Interviewer: The binder covers a partly helical, partly looped surface of a TrpR-like protein, YerC/YecD, from Candidatus Berkelbacteria.

The target sequence is MRKIANRWDAEKMDSQFGVLVKLFSECREEKEHKALLSTLLTSSEKAAIAQRLEIIRRLKKGEIYADICLAMGVSSTTITRSLDLYHKNGEHNATFNKLLMDFKYEPRQPKIKSTYRDPQQQNTAGGVREFLRQEARIKKKSSN

The starting nanobody is EVQLVESGGGLVQAGGSLRLSCVASGIEDFGGLTAWYRQPPGNERDWVATIQGGSTYYADSVKGRFTVSRDNAKNTLYLQMNSLEPEDTATYYCWDLKRSIWGQGTLVTVSS

Backbone model:
């Protein structure tokens, strides 16, 4: 038997989401957007949303799965899930793509690729540290 | 006008095979990220397979049975489906990320 919460039909859930969208439309400053998001989202939810955004940005620029996996420390499954959300909301894709193309803020990001591996071959934390040590050695050689 | 047109769907018995095609027209470069999705009757559209830069990726439910490939000279994306199961019954869609466009779909029905 399904939970009663799952029996609230999709129409009611769309209406409740519409309240959130309306509230965002009334925000005028970055501070207000941050307050809304920080009040409603957990740290892990914020991280997941930010990760989805960056994955879609990189894919739209033509980056391949393997490079994204290395750069962001994510699995190909995570990339696919981000694409699933993107395409499921296809009626909004034109607007979303325009927002991304007009977006000029570039937060600082590490330039060092992660050493993420396929779960079947996954090496845990040691691989990341070795990658960072090797990157440091390469930079040391270049400066000489 | 850029269009994606799927074909190759039909009725097949369980254990059978089909090859789907997705022909792109009006596209100068059909070599980016492209994918197959499917929508089972009464359900949401699900990811099936992706091809990008020669690399292929598959949903767990189809690994080993389905193969995605691309012929750039013909601007055509393929999905070879083997060992079909009734659960594979769906409308199959191709999708192009660069242009954010879908084809119209081709129906695959797998009878037991």
């Amino acid at each position: 038997m399904r939970k009663i919460a799952n029996r609230w039909d999709a129409e009611k859930m769309d209406s409740q989401f519409g309240v959130l969208v309306k509230l965002f439309s009334e925000c005028r400053e970055e501070k207000e957007h941050k307050a809304l998001l920080s009040t409603l989202l957990t740290s892990s939810e914020k991280a997941a949303i930010a990760q989805r955004l960056e994955i879609i940005r990189r894919l739209k620029k033509g980056e391949i799965y393997a490079d994204i996996c290395l750069a962001m420390g994510v699995s190909s499954t995570t990339i696919t899930r981000s694409l699933d959300l993107y395409h499921k909301n296809g009626e909004h894709n034109a607007t979303f793509n325009k927002l991304l193309m007009d977006f000029k803020y570039e937060p600082r990001q590490p330039k060092i690729k992660s050493t993420y591996r396929d779960p079947q071959q996954q090496n845990t934390a040691g691989g990341v540290r070795e990658f960072l040590r090797q990157e440091a050695r390469i930079k040391k050689k270049s400066s000489n | 006008e850029v269009q994606l047109v799927e074909s190759g769907g039909g009725l097949v018995q369980a254990g059978g095979s089909l090859r789907l095609s997705c022909v792109a027209s009006g596209i100068e470069d059909f070599g980016g990220l492209t994918a197959w999705y499917r929508q089972p009757p009464g359900n949401e559209r699900d990811w099936v397979a992706t091809i990008q830069g020669g690399s292929t990726y598959y949903a767990d439910s189809v690994k080993g049975r389905f193969t995605v490939s691309r012929d750039n000279a013909k601007n055509t994306l393929y999905l070879q489906m083997n060992s079909l199961e009734p659960e594979d019954t769906a409308t199959y869609y191709c999708w192009d990320l660069k242009r954010s466009i879908w084809g119209q779909g081709t129906l695959v029905t797998v009878s037991s």

Numbering runs sequentially along each chain. What does the binder sit on?

Designer: Mainly the target's L59 to Y65 stretch and its helical residues S76, T80, L83, Y86 and H87. Every structure and binding outcome here is computed, not measured.

Interviewer: How does the binder mutant W95F+L97I+K98A fare?

Designer: In CDR3, W95 rests against target L83, Y86 and H87, L97 meets L59 and K60, and the backbones of L97 and K98 hydrogen-bond to K60. Predicted affinity is lower. No reliable pose emerges, so the cause is unclear.

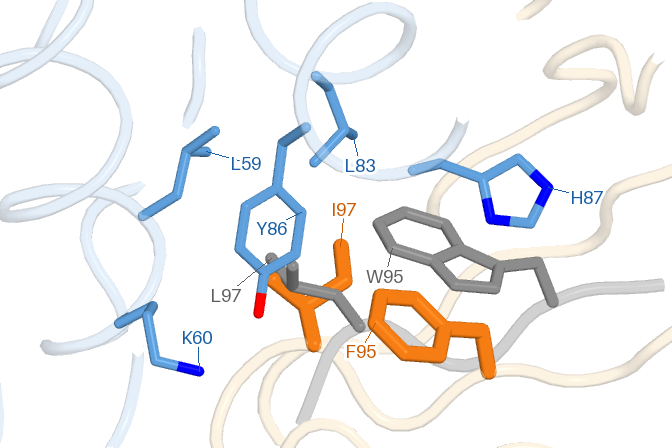
L97I and W95F beside target L59, K60, L83, Y86 and H87, with old side chains gray, new ones orange and target residues blue. Dashes in these pictures mark polar contacts in a single prediction; the text goes by what most predictions agree on, which may be fewer bonds.

Interviewer: And W95F alone?

Designer: It shrinks the ring lying against target L83, Y86 and H87, and comes out behind in the prediction. The placement is uncertain; in this setting, phenylalanine may cover too little surface.

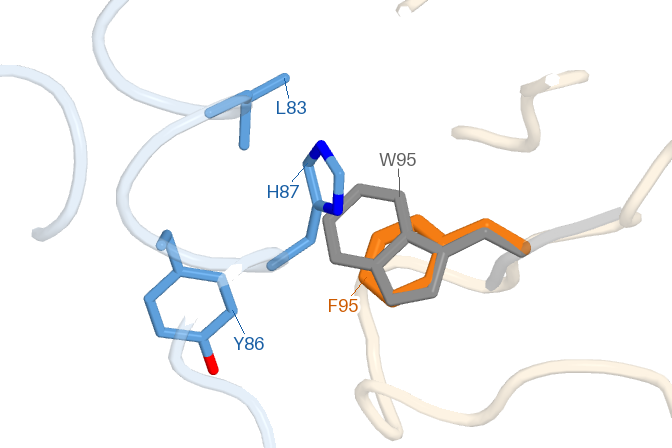
W95F laid onto the earlier pose, near target L83, Y86 and H87.

Interviewer: What about Y57L+S100N?

Designer: Y57 in CDR2 leans on target Y65 and S76, while S100 in CDR3 hydrogen-bonds to K60, Y86 and N97. Predicted binding is weaker, without a dependable pose. Either the lost ring or the altered polar group could matter.

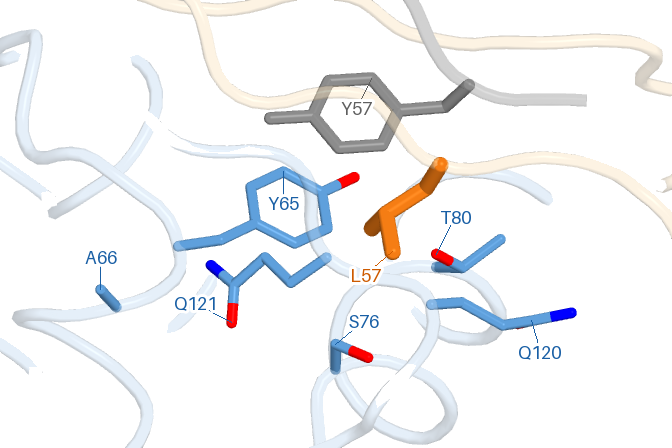
Y57L among target Y65, A66, S76, T80, Q120 and Q121.

Interviewer: Suppose we take Q52S+W95F?

Designer: Q52 in CDR2 touches target I64 and hydrogen-bonds to the E63 and Y65 backbone; W95 spans L83, Y86 and H87. The pair is predicted to boost binding and becomes the working design. The binder shifts: S52 nestles against Y65 and bonds to its backbone, F95 keeps only H87, and L97 reaches L83. Since W95F alone falls behind, Q52S makes the difference here, perhaps because a shorter side chain permits the new seating.

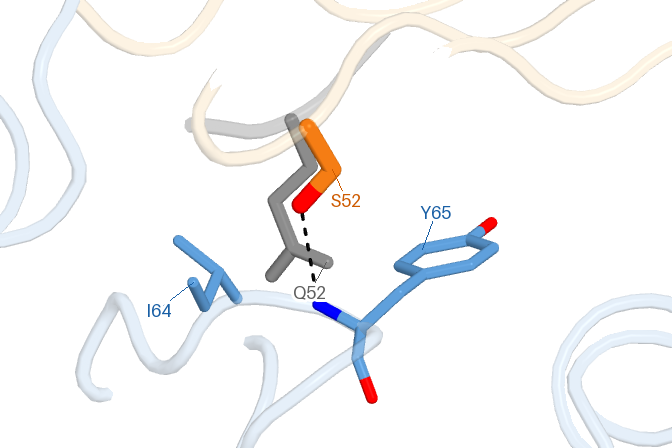
Q52S by target I64 and Y65, with the old binder laid onto the new pose.

Interviewer: What does S52D do?

Designer: It replaces the serine bonded to the target's Y65 backbone, and predicted affinity drops. Aspartate keeps that bond and adds I64, but the pose moves and binder L97 loses L83. A charge so near the backbone may be awkward to accommodate.

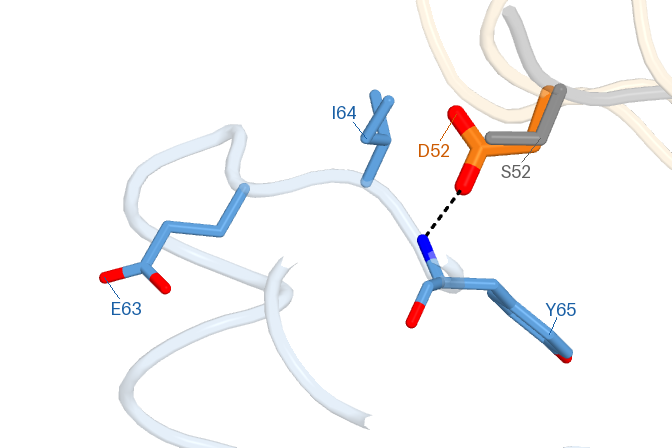
S52D by target E63, I64 and Y65, with the old binder laid onto the new pose.

Interviewer: And F30W+G31I+Y57F?

Designer: F30 and G31 in CDR1 have no lasting contacts; Y57 lies on target Y65 and S76. This mutant comes out far behind in the prediction, with no trustworthy pose. Added CDR1 bulk or the missing tyrosine hydroxyl might be responsible.

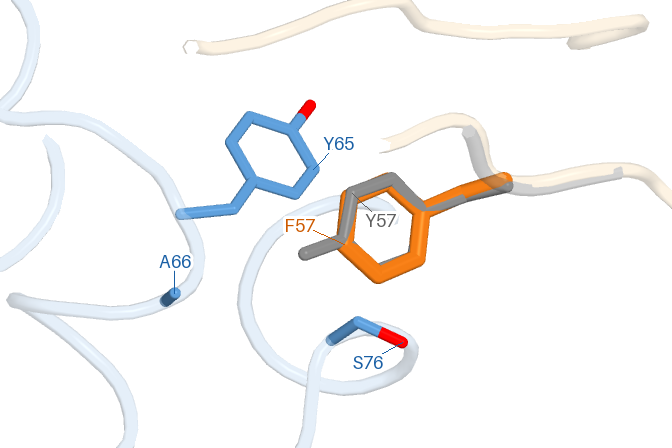
Y57F laid onto the earlier pose, near target Y65, A66 and S76.

Interviewer: How about D29F+G31N+L97I?

Designer: Neither D29 nor G31 engages the target consistently, while L97 touches its L59 and L83. Predicted binding is stronger, and all three enter the working design. In a shifted pose, I97 adds Y65, N31 grazes I64, F131, E135 and I138, and F29 stays uninvolved. Binder K98 gains G62, though E44 loses a salt bridge to target K88. Isoleucine may fit the hydrophobic patch better, but its contribution isn't isolated.

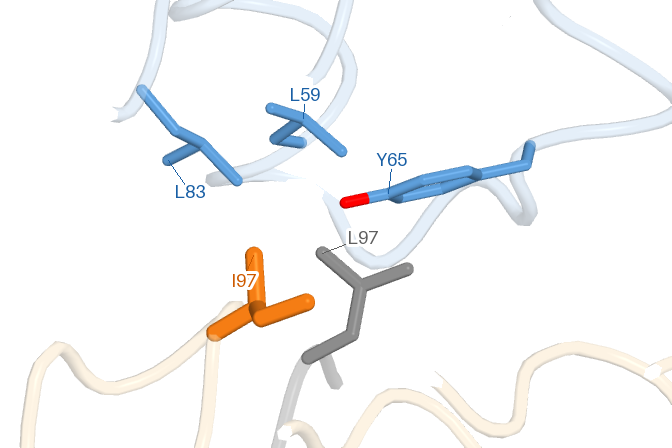
L97I against target L59, Y65 and L83.

Interviewer: What happens with N31S+L33K+Y57H?

Designer: N31 makes only those glancing contacts, L33 in CDR1 lies along target G62 to Y65, and Y57 touches Y65, S76, Q120 and Q121. Predicted affinity is much lower, and the binder cannot be placed reliably. Burying lysine or shrinking the ring could each be costly.

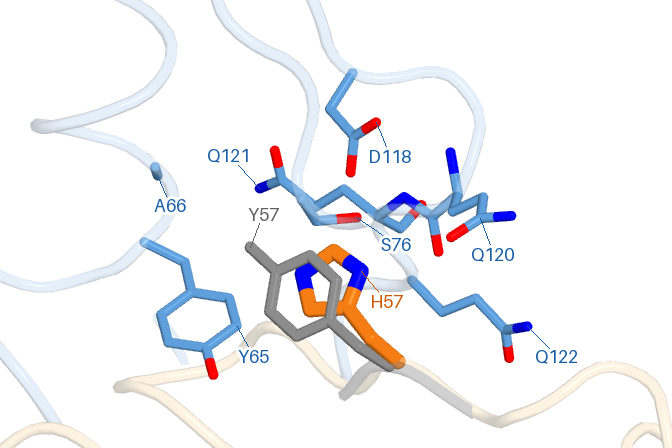
Y57H laid onto the earlier pose, near target Y65, A66, S76, D118 and Q120 to Q122.

Interviewer: And F95A?

Designer: F95 rests on just target H87. The substitution is predicted to diminish binding greatly. No convincing pose remains, suggesting that the ring matters, whether for covering H87 or for supporting CDR3.

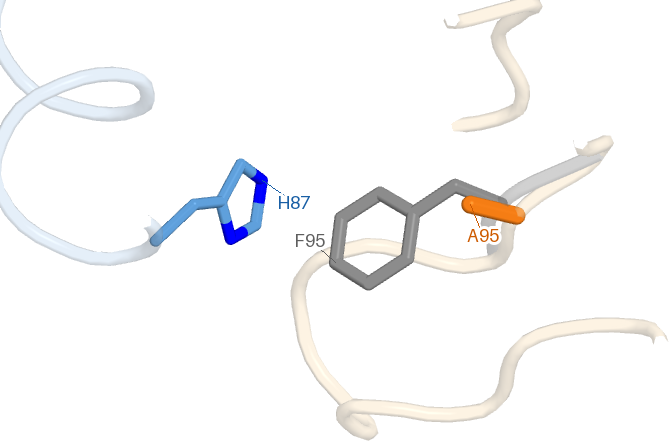
F95A laid onto the earlier pose, beside target H87.

Interviewer: What about L33N?

Designer: The leucine runs along target G62, E63, I64 and Y65. This mutant comes out ahead in the prediction and is now the working design. Asparagine retains Y65 and hydrogen-bonds to the E63 backbone, probably satisfying a polar group that leucine can only cover.

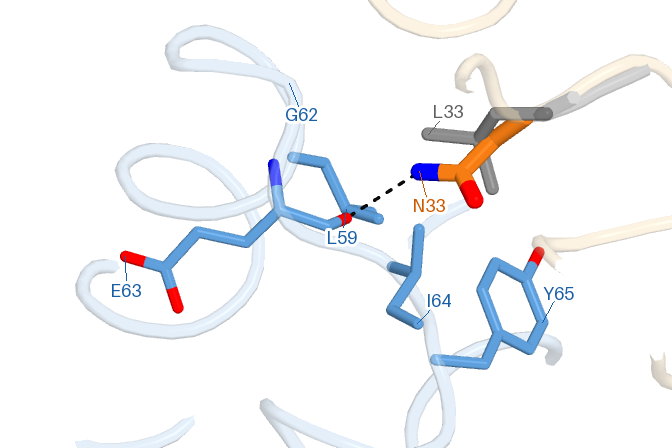
L33N beside target L59 and G62 to Y65.

Interviewer: Then N33D?

Designer: It swaps the amide bonded to the target's E63 backbone for a carboxylate. Predicted binding is far weaker, with no credible pose. Aspartate has a similar shape but cannot donate a hydrogen bond to a backbone carbonyl, a plausible explanation; E63 might also repel it.

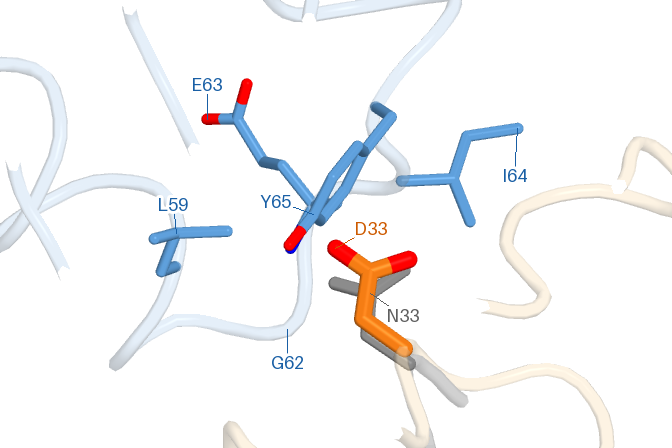
N33D laid onto the earlier pose, near target L59 and G62 to Y65.

Interviewer: How does T34L+K98A compare?

Designer: T34 in CDR1 has no stable contact, and K98 lies against target K61 and G62. Predicted affinity is about level, so the working design stands. L34 also stays out of the interface, and A98 bonds to K60 through its backbone, which needs no long side chain.

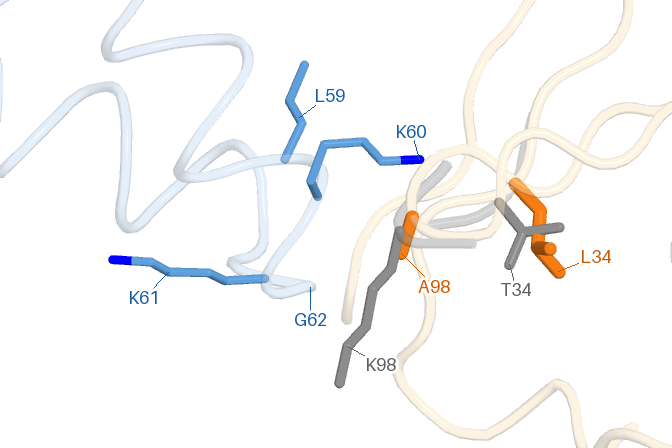
K98A and T34L, with target L59 to G62.

Interviewer: And F30Q+Y57K+K98R?

Designer: F30 sits clear of the target, Y57 meets its Y65, S76, Q120 and Q121, and K98 meets K61 and G62. Together the substitutions are predicted to diminish binding. The pose shifts, Q30 remains uninvolved, R98 adds K60, and K57 retains only S76. Losing the ring's broad contact is a likely contributor.

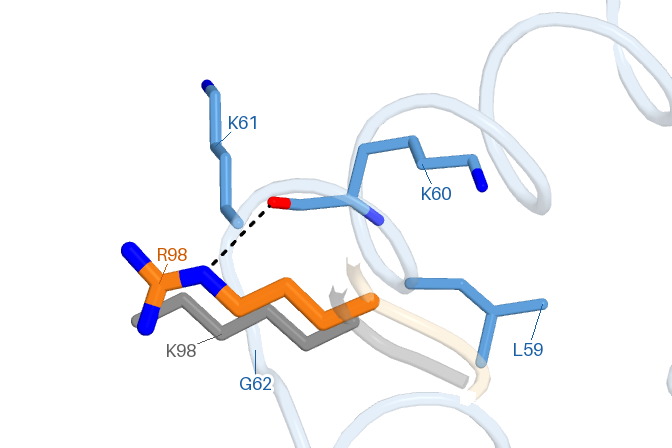
K98R alongside target L59 to G62.

Interviewer: What of K98A by itself?

Designer: It trims the side chain touching target K61 and G62. Predicted binding is essentially unchanged, and the working design keeps lysine. Alanine only brushes L59, K60 and G62, so the lysine's contacts apparently add little.

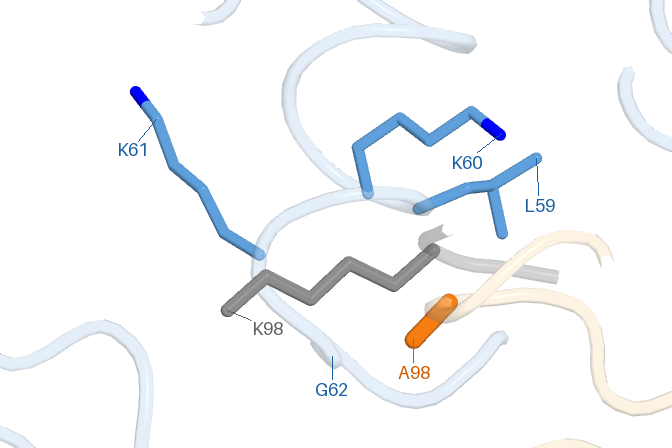
K98A alongside target L59 to G62.

Interviewer: What about F30K+G54Y+S100L?

Designer: F30 has no regular partner, G54 in CDR2 skims target Q122 to T124 and G127, and S100 hydrogen-bonds to K60 and Y86. The mutant comes out roughly even in the prediction and isn't kept. Y54 contacts I64, A66, G127, E130, F131 and Q134, with hydrogen bonds to T124 and Q134. Binder Y37, E44 and T56 gain target D84, K88 and T124, respectively. K30 stays free, and L100 merely leans on Y86. Losing serine's bonds may offset the gains.

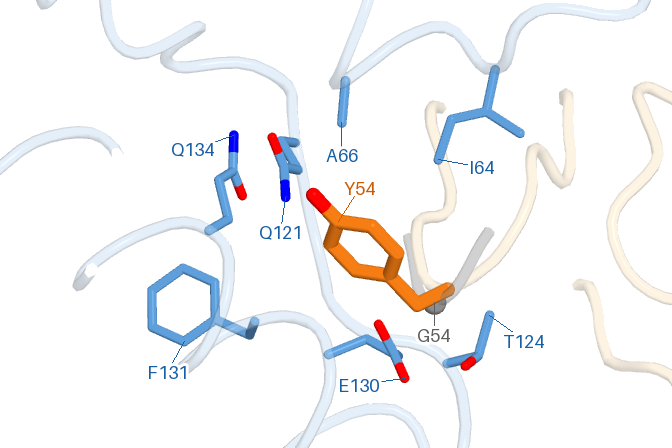
G54Y among target I64, A66, Q121, T124, E130, F131 and Q134.

Interviewer: And I97Y+K98Y?

Designer: I97 sits against target L59, Y65 and L83, and K98 against K61 and G62. Predicted affinity is lower. Both tyrosines retain those partners, and Y97 adds a hydrogen bond to Y65, so the contacts don't explain the decline.

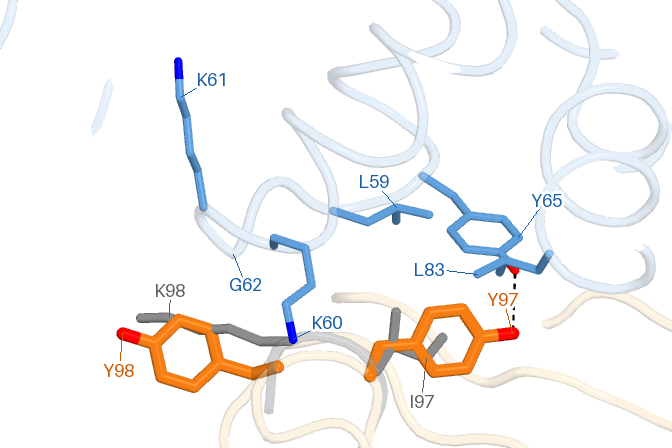
I97Y and K98Y near target L59 to G62, Y65 and L83.

Interviewer: Which design leads overall?

Designer: The one carrying D29F+G31N+L33N+Q52S+W95F+L97I. Its predicted binding is far stronger than the starting nanobody's, though the modelled interface is only moderately certain.

Its sequence is EVQLVESGGGLVQAGGSLRLSCVASGIEFFNGNTAWYRQPPGNERDWVATISGGSTYYADSVKGRFTVSRDNAKNTLYLQMNSLEPEDTATYYCFDIKRSIWGQGTLVTVSS

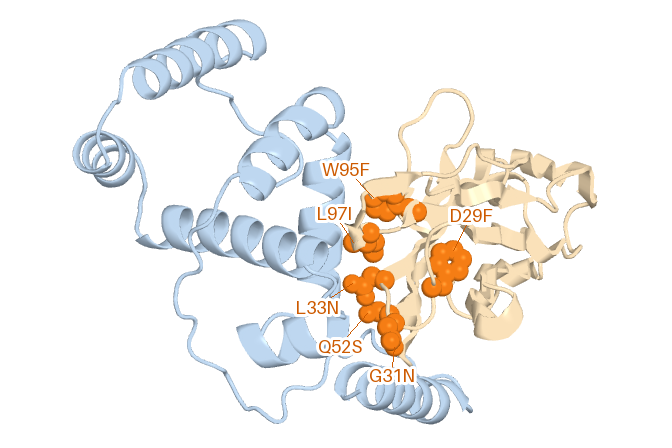
The whole final complex, target pale blue and binder pale orange, with side chains that differ from the start as orange spheres.

Interviewer: So what does this target want from a binder?

Designer: The predictions favor small, neutral polar side chains against the target's E63 to Y65 backbone: asparagine at binder position 33 and serine at 52. They favor an aromatic ring at 95 over target H87, and a branched hydrophobic residue at 97 against L59, Y65 and L83. Binder Y57, spanning target Y65, S76, Q120 and Q121, and S100, bonded to K60 and Y86, look worth keeping, although neither is changed alone. Framework Y37 and W102 also flank target H87, with W47 on T80.

Position 98 tolerates alanine, and extra contacts don't guarantee higher predicted affinity. The predictions argue against aspartate at 33 or 52, alanine at 95, and paired tyrosines at 97 and 98.